Q: One glycine stands out at this site, offering bare backbone in a loop beside valine-bearing strands. It belongs to a cupin domain-containing protein from Bacillaceae, possibly one domain of a longer chain.

The target sequence is: MYYVPNSYSYHPHNTVPIYRQSVYSTQNYSFFQPMNRQVPVALTDYGGQPFVVNIHQATLRNDTYRTALWTGSQFQITLMSLNKGEDIGLQMFPDIDVFLHVSQGKGLVQMGKDQNHIDFVRKIDPQTAIIVPAGMWNNIVNVGDGPLKLYSIYAPPNHPIGTIYATKEQAYTADGHG

The starting minibinder, 65 residues long, is: MPEYLKKYDKRLAEAKKKLEKNKDPELRNALHFLKVIRVYLSQENKDDKDVRRIVEELFKKIMSQ

Here is the predicted structure of the unmutated complex.
């Protein structure tokens, strides 16, 4: 698993035209396609591959409760969308730090060391970063008129690689956590 | 205690009593949100107009039952 720490950025598929990165091409080896059109990055888990993305745009495009976007050995990035009137649900990860960033919507974050006394509550809106240390009880509540869209980083990874939960109910059923 | 929080607490108590006989999950969730907002208001200034608007909508939703 963890074998080659001094990477030369070696990718078996780094040579053109062998590796396929085009989302919209039916022939991945064509290099005469017009350059005037942007193709959105597919919202799927890219694993531990080198990856560059406009994370704001990816977050805005996501309509699922949670989609894993990148899962490596040290951290995991997921995209989230909370419907109007939804919250994630009070939870605590004893060994995971969580970073979240709001791209769209309005909410409240709750945090506390005691699940029966959550006294840290702050407003969250676009460009707000939320830092949840390991062992901290937390919840995020969507108090806006539309979706609350965020991306999150779990360090270390928390959800199965390739996770896609269309709804909060699916996430809760699969992981026991939101 | 600031007067707006005393008024809020009175309204919250009325909403809680109103829902003792109503088990609609959507209304119970609105009450939950009002409780979270109460903690926020104790830690912020009272002129947060985004929050004020939502508070009025949530109280109206509960009390119109």
């Amino acid at each position: 698993m963890y074998y080659v720490p001094n990477s030369y950025s070696y990718h078996p598929h780094n040579t053109v035209p062998i590796y396929r990165q085009s989302v919209y091409s039916t022939q991945n080896y064509s290099f005469f396609q017009p350059m005037n059109r942007q193709v959105p990055v597919a919202l799927t888990d890219y694993g531990g591959q080198p990856f560059v993305v406009n994370i704001h745009q990816a977050t805005l495009r996501n309509d699922t409760y949670r989609t894993a976007l990148w899962t490596g050995s040290q951290f995991q990035i997921t995209l989230m969308s909370l419907n109007k009137g939804e919250d994630i649900g009070l939870q605590m990860f004893p060994d995971i730090d969580v970073f979240l960033h709001v791209s769209q919507g309005k909410g409240l974050v709750q945090m506390g060391k005691d699940q029966n006394h959550i006294d840290f509550v702050r407003k969250i809106d676009p460009q707000t970063a939320i830092i949840v240390p390991a062992g901290m009880w937390n919840n995020i509540v969507n108090v806006g008129d539309g979706p609350l869209k965020l991306y999150s980083i779990y360090a270390p990874p928390n959800h199965p690689i390739g996770t896609i939960y269309a709804t909060k109910e699916q996430a809760y059923t699969a992981d026991g956590h939101g | 205690m600031p007067e707006y929080l005393k008024k809020y607490d009175k309204r919250l108590a009325e909403a809680k009593k109103k829902l003792e006989k109503n088990k609609d999950p959507e209304l119970r969730n609105a009450l939950h949100f009002l409780k979270v907002i109460r903690v926020y208001l104790s830690q912020e200034n009272k002129d947060d107009k985004d929050v004020r608007r939502i508070v009025e909508e949530l109280f109206k939703k509960i009390m119109s039952q």

How do they meet?

A: The binder's second helix lays F33, V36, V39 and Y40 across the target, with F33 touching that glycine, G85. Its third helix rests I54 on target V143, and binder D48, D50 and R53 form salt bridges. All structures and binding changes here come from computer prediction, and none is measured. Each candidate mutates the baseline, the best binder so far, and is compared with it.

Q: Tell me what I54F does to affinity for the target.

A: It raises predicted affinity greatly and enters the baseline. Isoleucine at this third-helix position touches only target V143, whereas phenylalanine also reaches G85 and V141. A flat ring can lie close against glycine while covering the neighboring valines, which probably explains the gain. It comes despite the loss of the salt bridge from binder R53 to target D145.

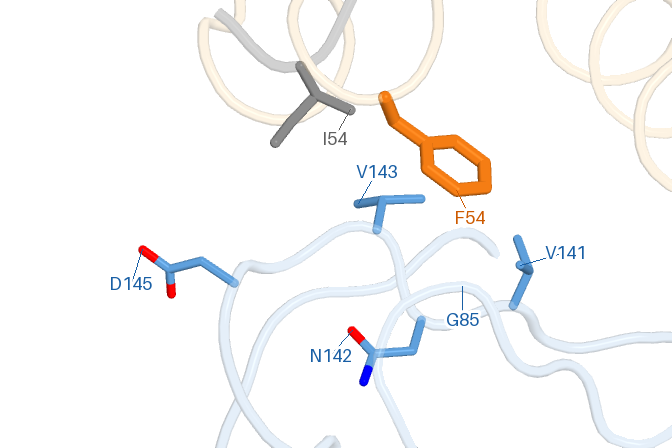
I54F near target G85, V141 and V143, with the old side chain gray, the new one orange and target residues blue. Only one of the repeated predictions is pictured each time, with dashes for its possible hydrogen bonds; the text counts only contacts that most of the models share.

Q: True or false: F54V would cost the binder some of its binding to the target.

A: True, much of the predicted binding is lost, so F54 stays. Valine keeps the contact with target V143 but gives up G85 and V141. It is hydrophobic, yet apparently too short to span the patch.

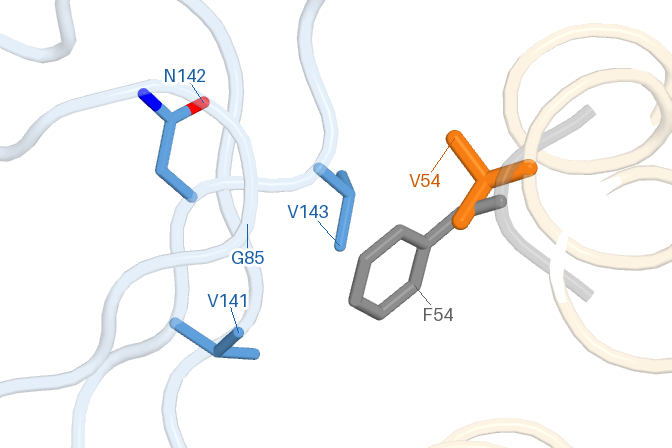
F54V beside target G85, V141, N142 and V143.

Q: Would F54S likely compromise the hold of the binder on the target?

A: Yes, severely in the model, and the baseline stands. Small, polar serine also touches only target V143, presumably leaving the rest of the patch poorly covered. Binder R53 regains its salt bridge to target D145, but the candidate still falls far short.

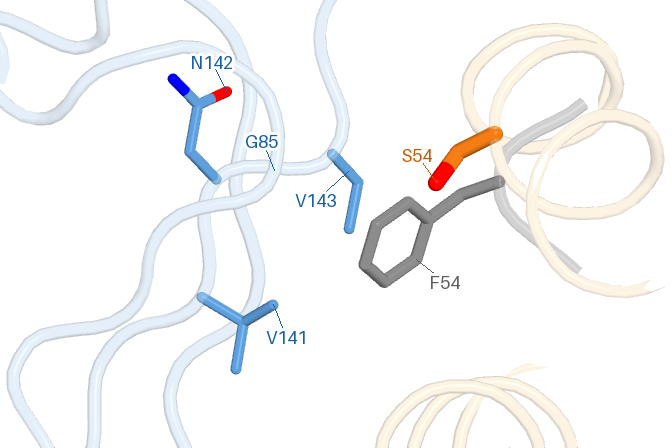
F54S with target G85, V141, N142 and V143.

Q: Tell me what R53Q does to affinity.

A: It leaves predicted affinity about unchanged and is not adopted. In the baseline, this third-helix arginine only grazes target V143, G144 and D145, and glutamine makes no lasting contact. With the salt bridge already gone, the positive charge seems to contribute little.

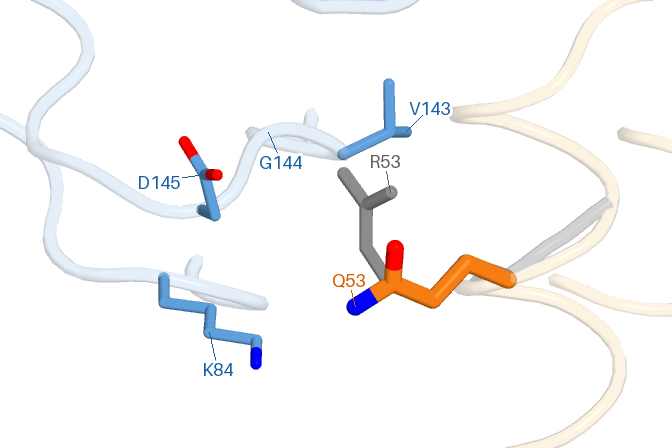
R53Q near target K84, V143, G144 and D145.

Q: True or false: D48T would cost the binder some binding.

A: True, predicted binding drops, so D48 remains. From the loop before the third helix, aspartate rests against target K123 and forms a salt bridge with it. Neutral threonine hardly reaches that lysine, and losing the charge pair is the likely cost.

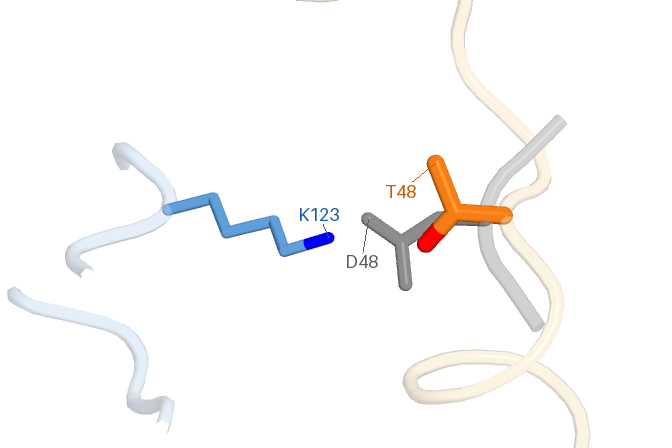
D48T beside target K123.

Q: Would I37W likely compromise the binder's hold?

A: Yes, the predicted hold weakens greatly, and I37 is kept. Both side chains touch target L108 from the second helix, so that contact alone explains little. Elsewhere, binder F33 loses target D87, V39 loses I118, and Q43 loses its hydrogen bond to R122, while other contacts form. The bulky tryptophan may be shifting how the helix sits.

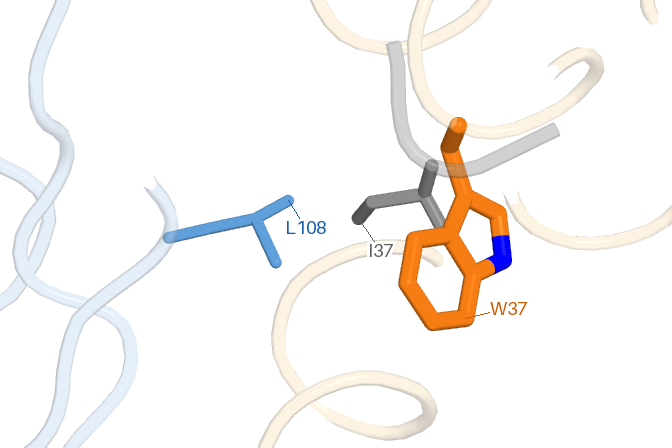
I37W against target L108.

Q: Tell me what I37L/D48W does to affinity.

A: It lowers predicted affinity sharply, and neither mutation is kept. Leucine still meets target L108, as isoleucine does, but tryptophan in the loop has no stable contact and forfeits the salt bridge to target K123. That fits the D48T result, though the change in shape at position 37 could also contribute.

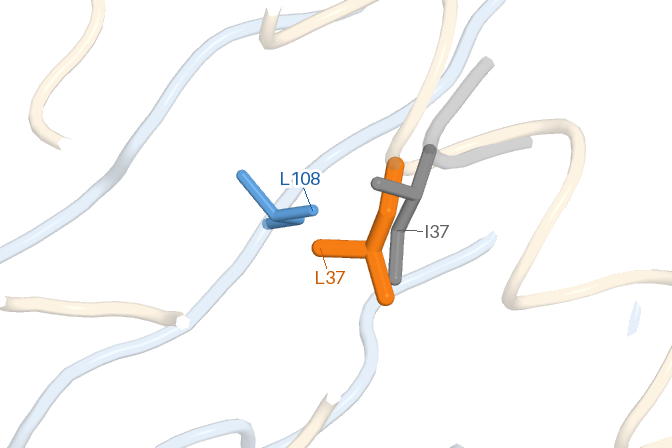
I37L, one mutation of the pair, against target L108.

Q: True or false: F33Y/D48S would cost the binder some binding.

A: True, the model shows a loss, and the baseline holds. On the second helix, tyrosine preserves phenylalanine's packing with target D87 and V141 and adds hydrogen bonds to D87 and N139. Serine replaces the salt bridge to target K123 with a hydrogen bond. The missing charge is a plausible cause, but the two effects cannot be separated. Extra hydrogen bonds do not guarantee a better interface.

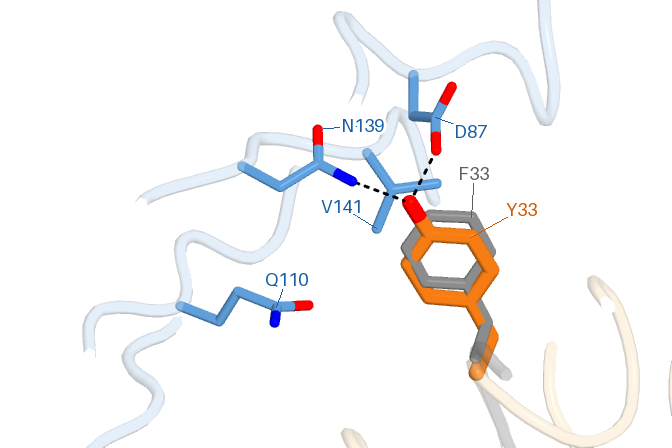
F33Y, one mutation of the pair, near target D87, Q110, N139 and V141.

Q: Would F54M likely compromise the hold?

A: Yes, the computed hold is far weaker, so F54 stays. Methionine is long and hydrophobic, yet it contacts only target V143, releasing G85 and V141. This suggests that the ring's broad face matters more than length alone.

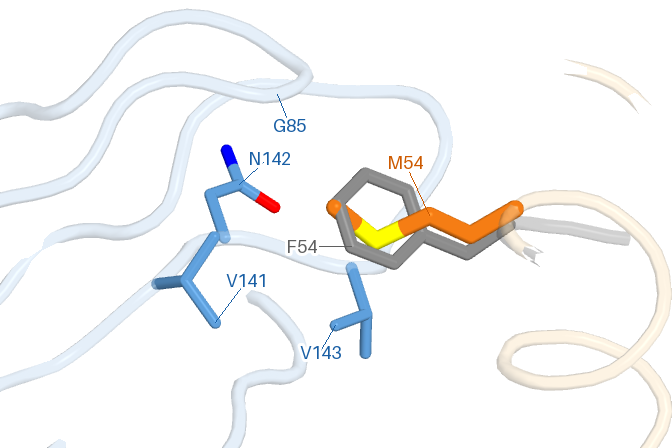
F54M beside target G85, V141, N142 and V143.

Q: Tell me what V36I does to affinity.

A: It lowers predicted affinity, and valine remains. From the second helix, V36 nestles among target Q110, I118 and V121. Isoleucine keeps Q110 and V121 but loses I118 despite being larger, so the extra methyl group may fit poorly in a snug space.

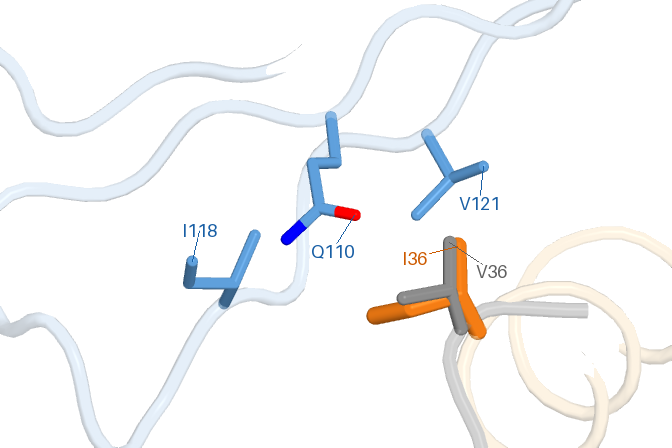
V36I among target Q110, I118 and V121.

Q: True or false: Y40R would cost the binder some binding.

A: True, binding is predicted to fall, and Y40 is retained. This second-helix tyrosine spreads over target L108, V121 and K123, while arginine touches only V121. It probably covers the nonpolar surface less well, and it brings positive charge near a lysine.

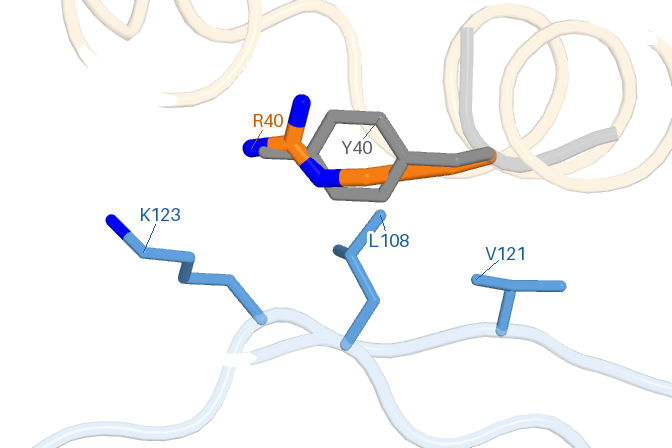
Y40R with target L108, V121 and K123.

Q: Would F33Q likely compromise the hold?

A: Unlikely; the predicted hold tightens, and Q33 joins F54 in the baseline. Glutamine gives up the ring's contact with target D87, keeps V141 and forms a hydrogen bond to Q110. An amide may suit this partly polar spot, pairing with the target's glutamine while its carbon chain rests on the valine. Other contacts shift too: binder V51 gains target L108, while binder H32 and Q43 lose hydrogen bonds, so the cause may be wider than the new bond.

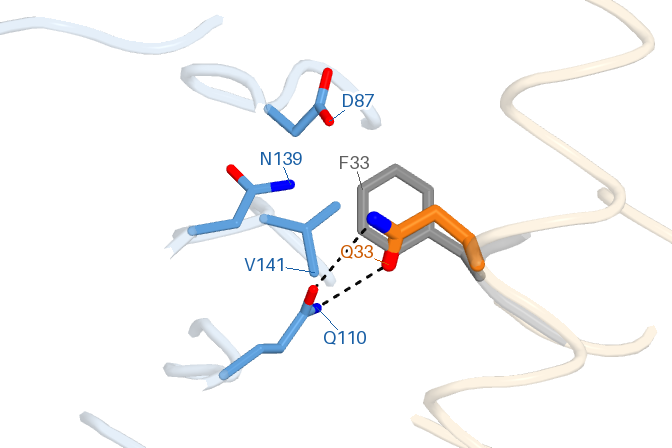
F33Q near target D87, Q110, N139 and V141.

Q: With Q33 present, tell me what F54V does to affinity.

A: It lowers predicted affinity steeply, so the baseline is unchanged. Valine again holds only target V143, losing G85 and V141, and binder V36 slips off target I118. Glutamine at position 33 does not appear to replace the ring's coverage.

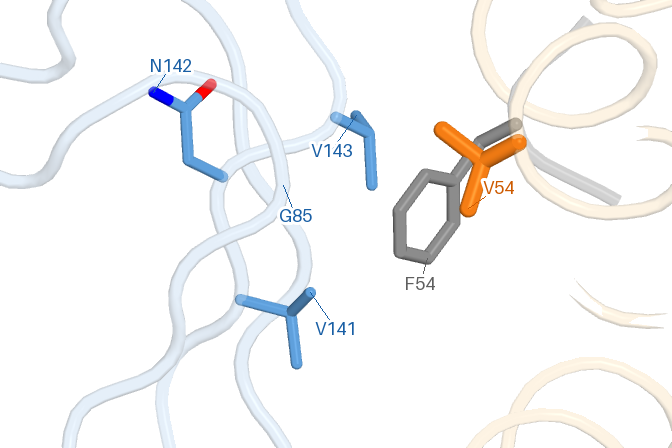
F54V in the Q33 binder, beside target G85, V141, N142 and V143.

Q: True or false: E20A/E44G would cost the binder some binding.

A: False; it gains predicted binding, and both mutations enter the baseline. Both positions lie in binder loops, with no consistent target contact before or after, so contacts do not explain the gain. Removing negative charge or altering loop flexibility might help, but neither mutation can be credited individually.

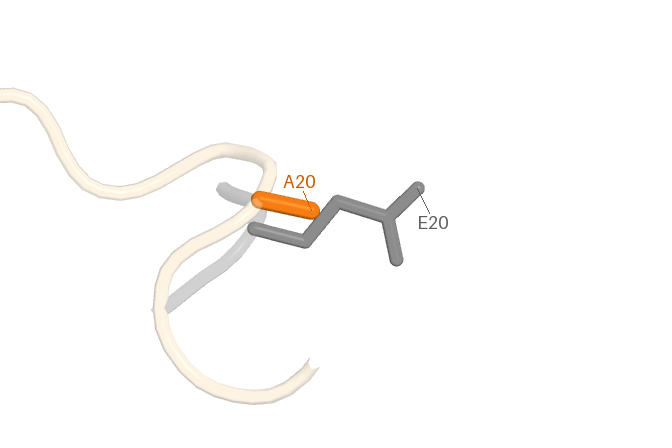
E20A, one mutation of the pair, with no target residue close enough to draw.

Q: Would N29S likely compromise the hold?

A: Unlikely; the modelled hold stays about the same, and the baseline keeps N29. On the second helix, asparagine makes a hydrogen bond to target D87, while the shorter serine has no persistent contact. That bond seems worth little, perhaps because water can satisfy the same groups.

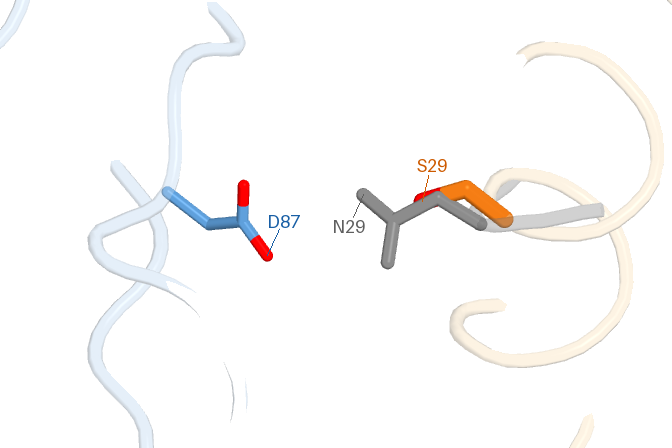
N29S near target D87.

Q: Now that the baseline carries A20 and G44, tell me what F54V does to affinity.

A: It lowers predicted affinity by a wide margin and is set aside. Contact again shrinks from target G85, V141 and V143 to V143 alone. Binder H32 gains a hydrogen bond to target Q110, but neither that nor the altered loops makes up the difference.

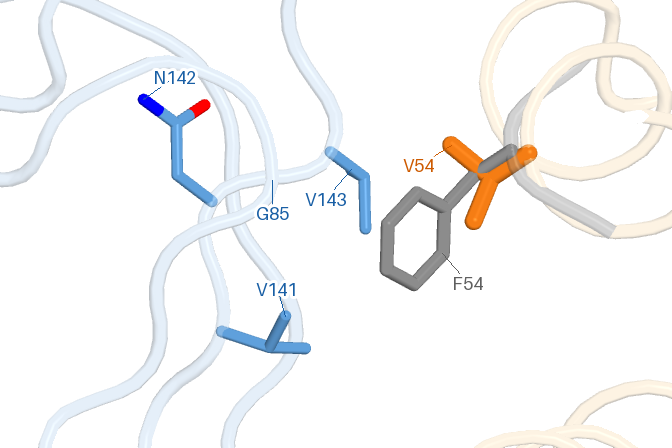
F54V in the binder carrying A20 and G44, near target G85, V141, N142 and V143.

Q: True or false: Q33M/F54L would cost the binder some binding.

A: True, the predicted loss is large, and neither mutation carries forward. Leucine touches only target V143. Methionine reaches G85, V141 and V143, the very residues F54 covers in the baseline, but gives up the hydrogen bond to target Q110. Touching the same patch from another helix seems a poor substitute, although the loss cannot be divided between the mutations.

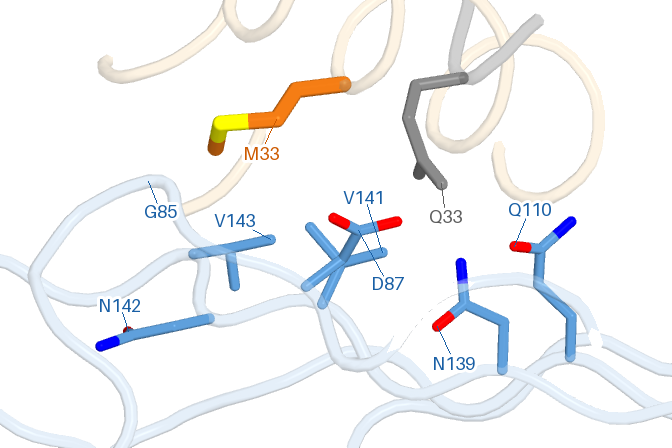
Q33M, one mutation of the pair, with target residues including G85, Q110, V141 and V143.

Q: Would F54A likely compromise the hold?

A: Yes, the predicted hold weakens, and F54 stays. Alanine retains only target V143, and binder Q33 switches its hydrogen bond from target Q110 to the backbone of G85. The loss is milder than with valine, possibly because alanine leaves room for that rearrangement, but the ring is still favored.

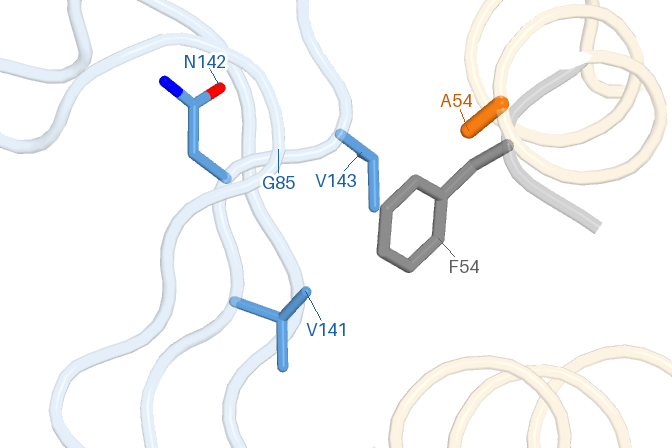
F54A beside target G85, V141, N142 and V143.

Q: Which design comes out best overall?

A: The one carrying E20A/F33Q/E44G/I54F. It is predicted to bind far better than the starting binder, and its interface is modelled with confidence.

Its sequence is: MPEYLKKYDKRLAEAKKKLAKNKDPELRNALHQLKVIRVYLSQGNKDDKDVRRFVEELFKKIMSQ

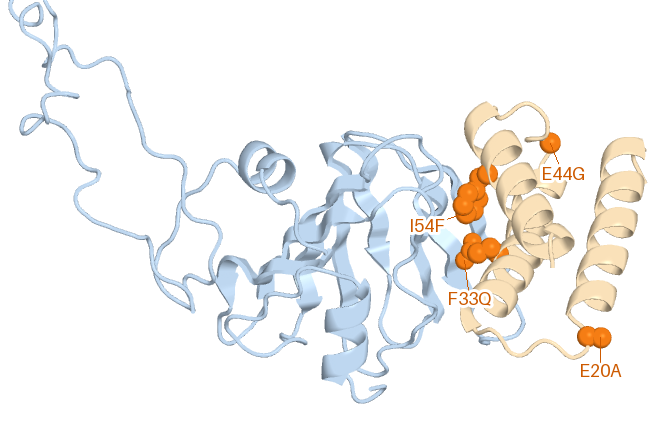
The whole final complex, with the target pale blue, the binder pale orange and side chains that differ from the start as orange spheres.

Q: What does this target want from a binder?

A: Above all, the predictions favor phenylalanine at binder position 54, spanning target G85, V141 and V143. Every alternative tried there reaches only V143.

Along the second helix, they favor glutamine at 33 to pair with target Q110, a compact valine at 36 among Q110, I118 and V121, and tyrosine at 40 across L108, V121 and K123. Isoleucine is the safest choice at 37, against target L108.

Near the target's lysines, they favor acidic side chains, particularly D48 facing K123. In the final model, binder D50 also pairs with target K106 and K123, and binder E57 with K84, though neither is tested by mutation. The loop residues A20 and G44 are favored together for unclear reasons, while binder positions 29 and 53 tolerate the substitutions tried.

The predictions argue against giving up the ring at 54, adding bulk at 36 or 37, placing arginine at 40 and removing the negative charge at 48.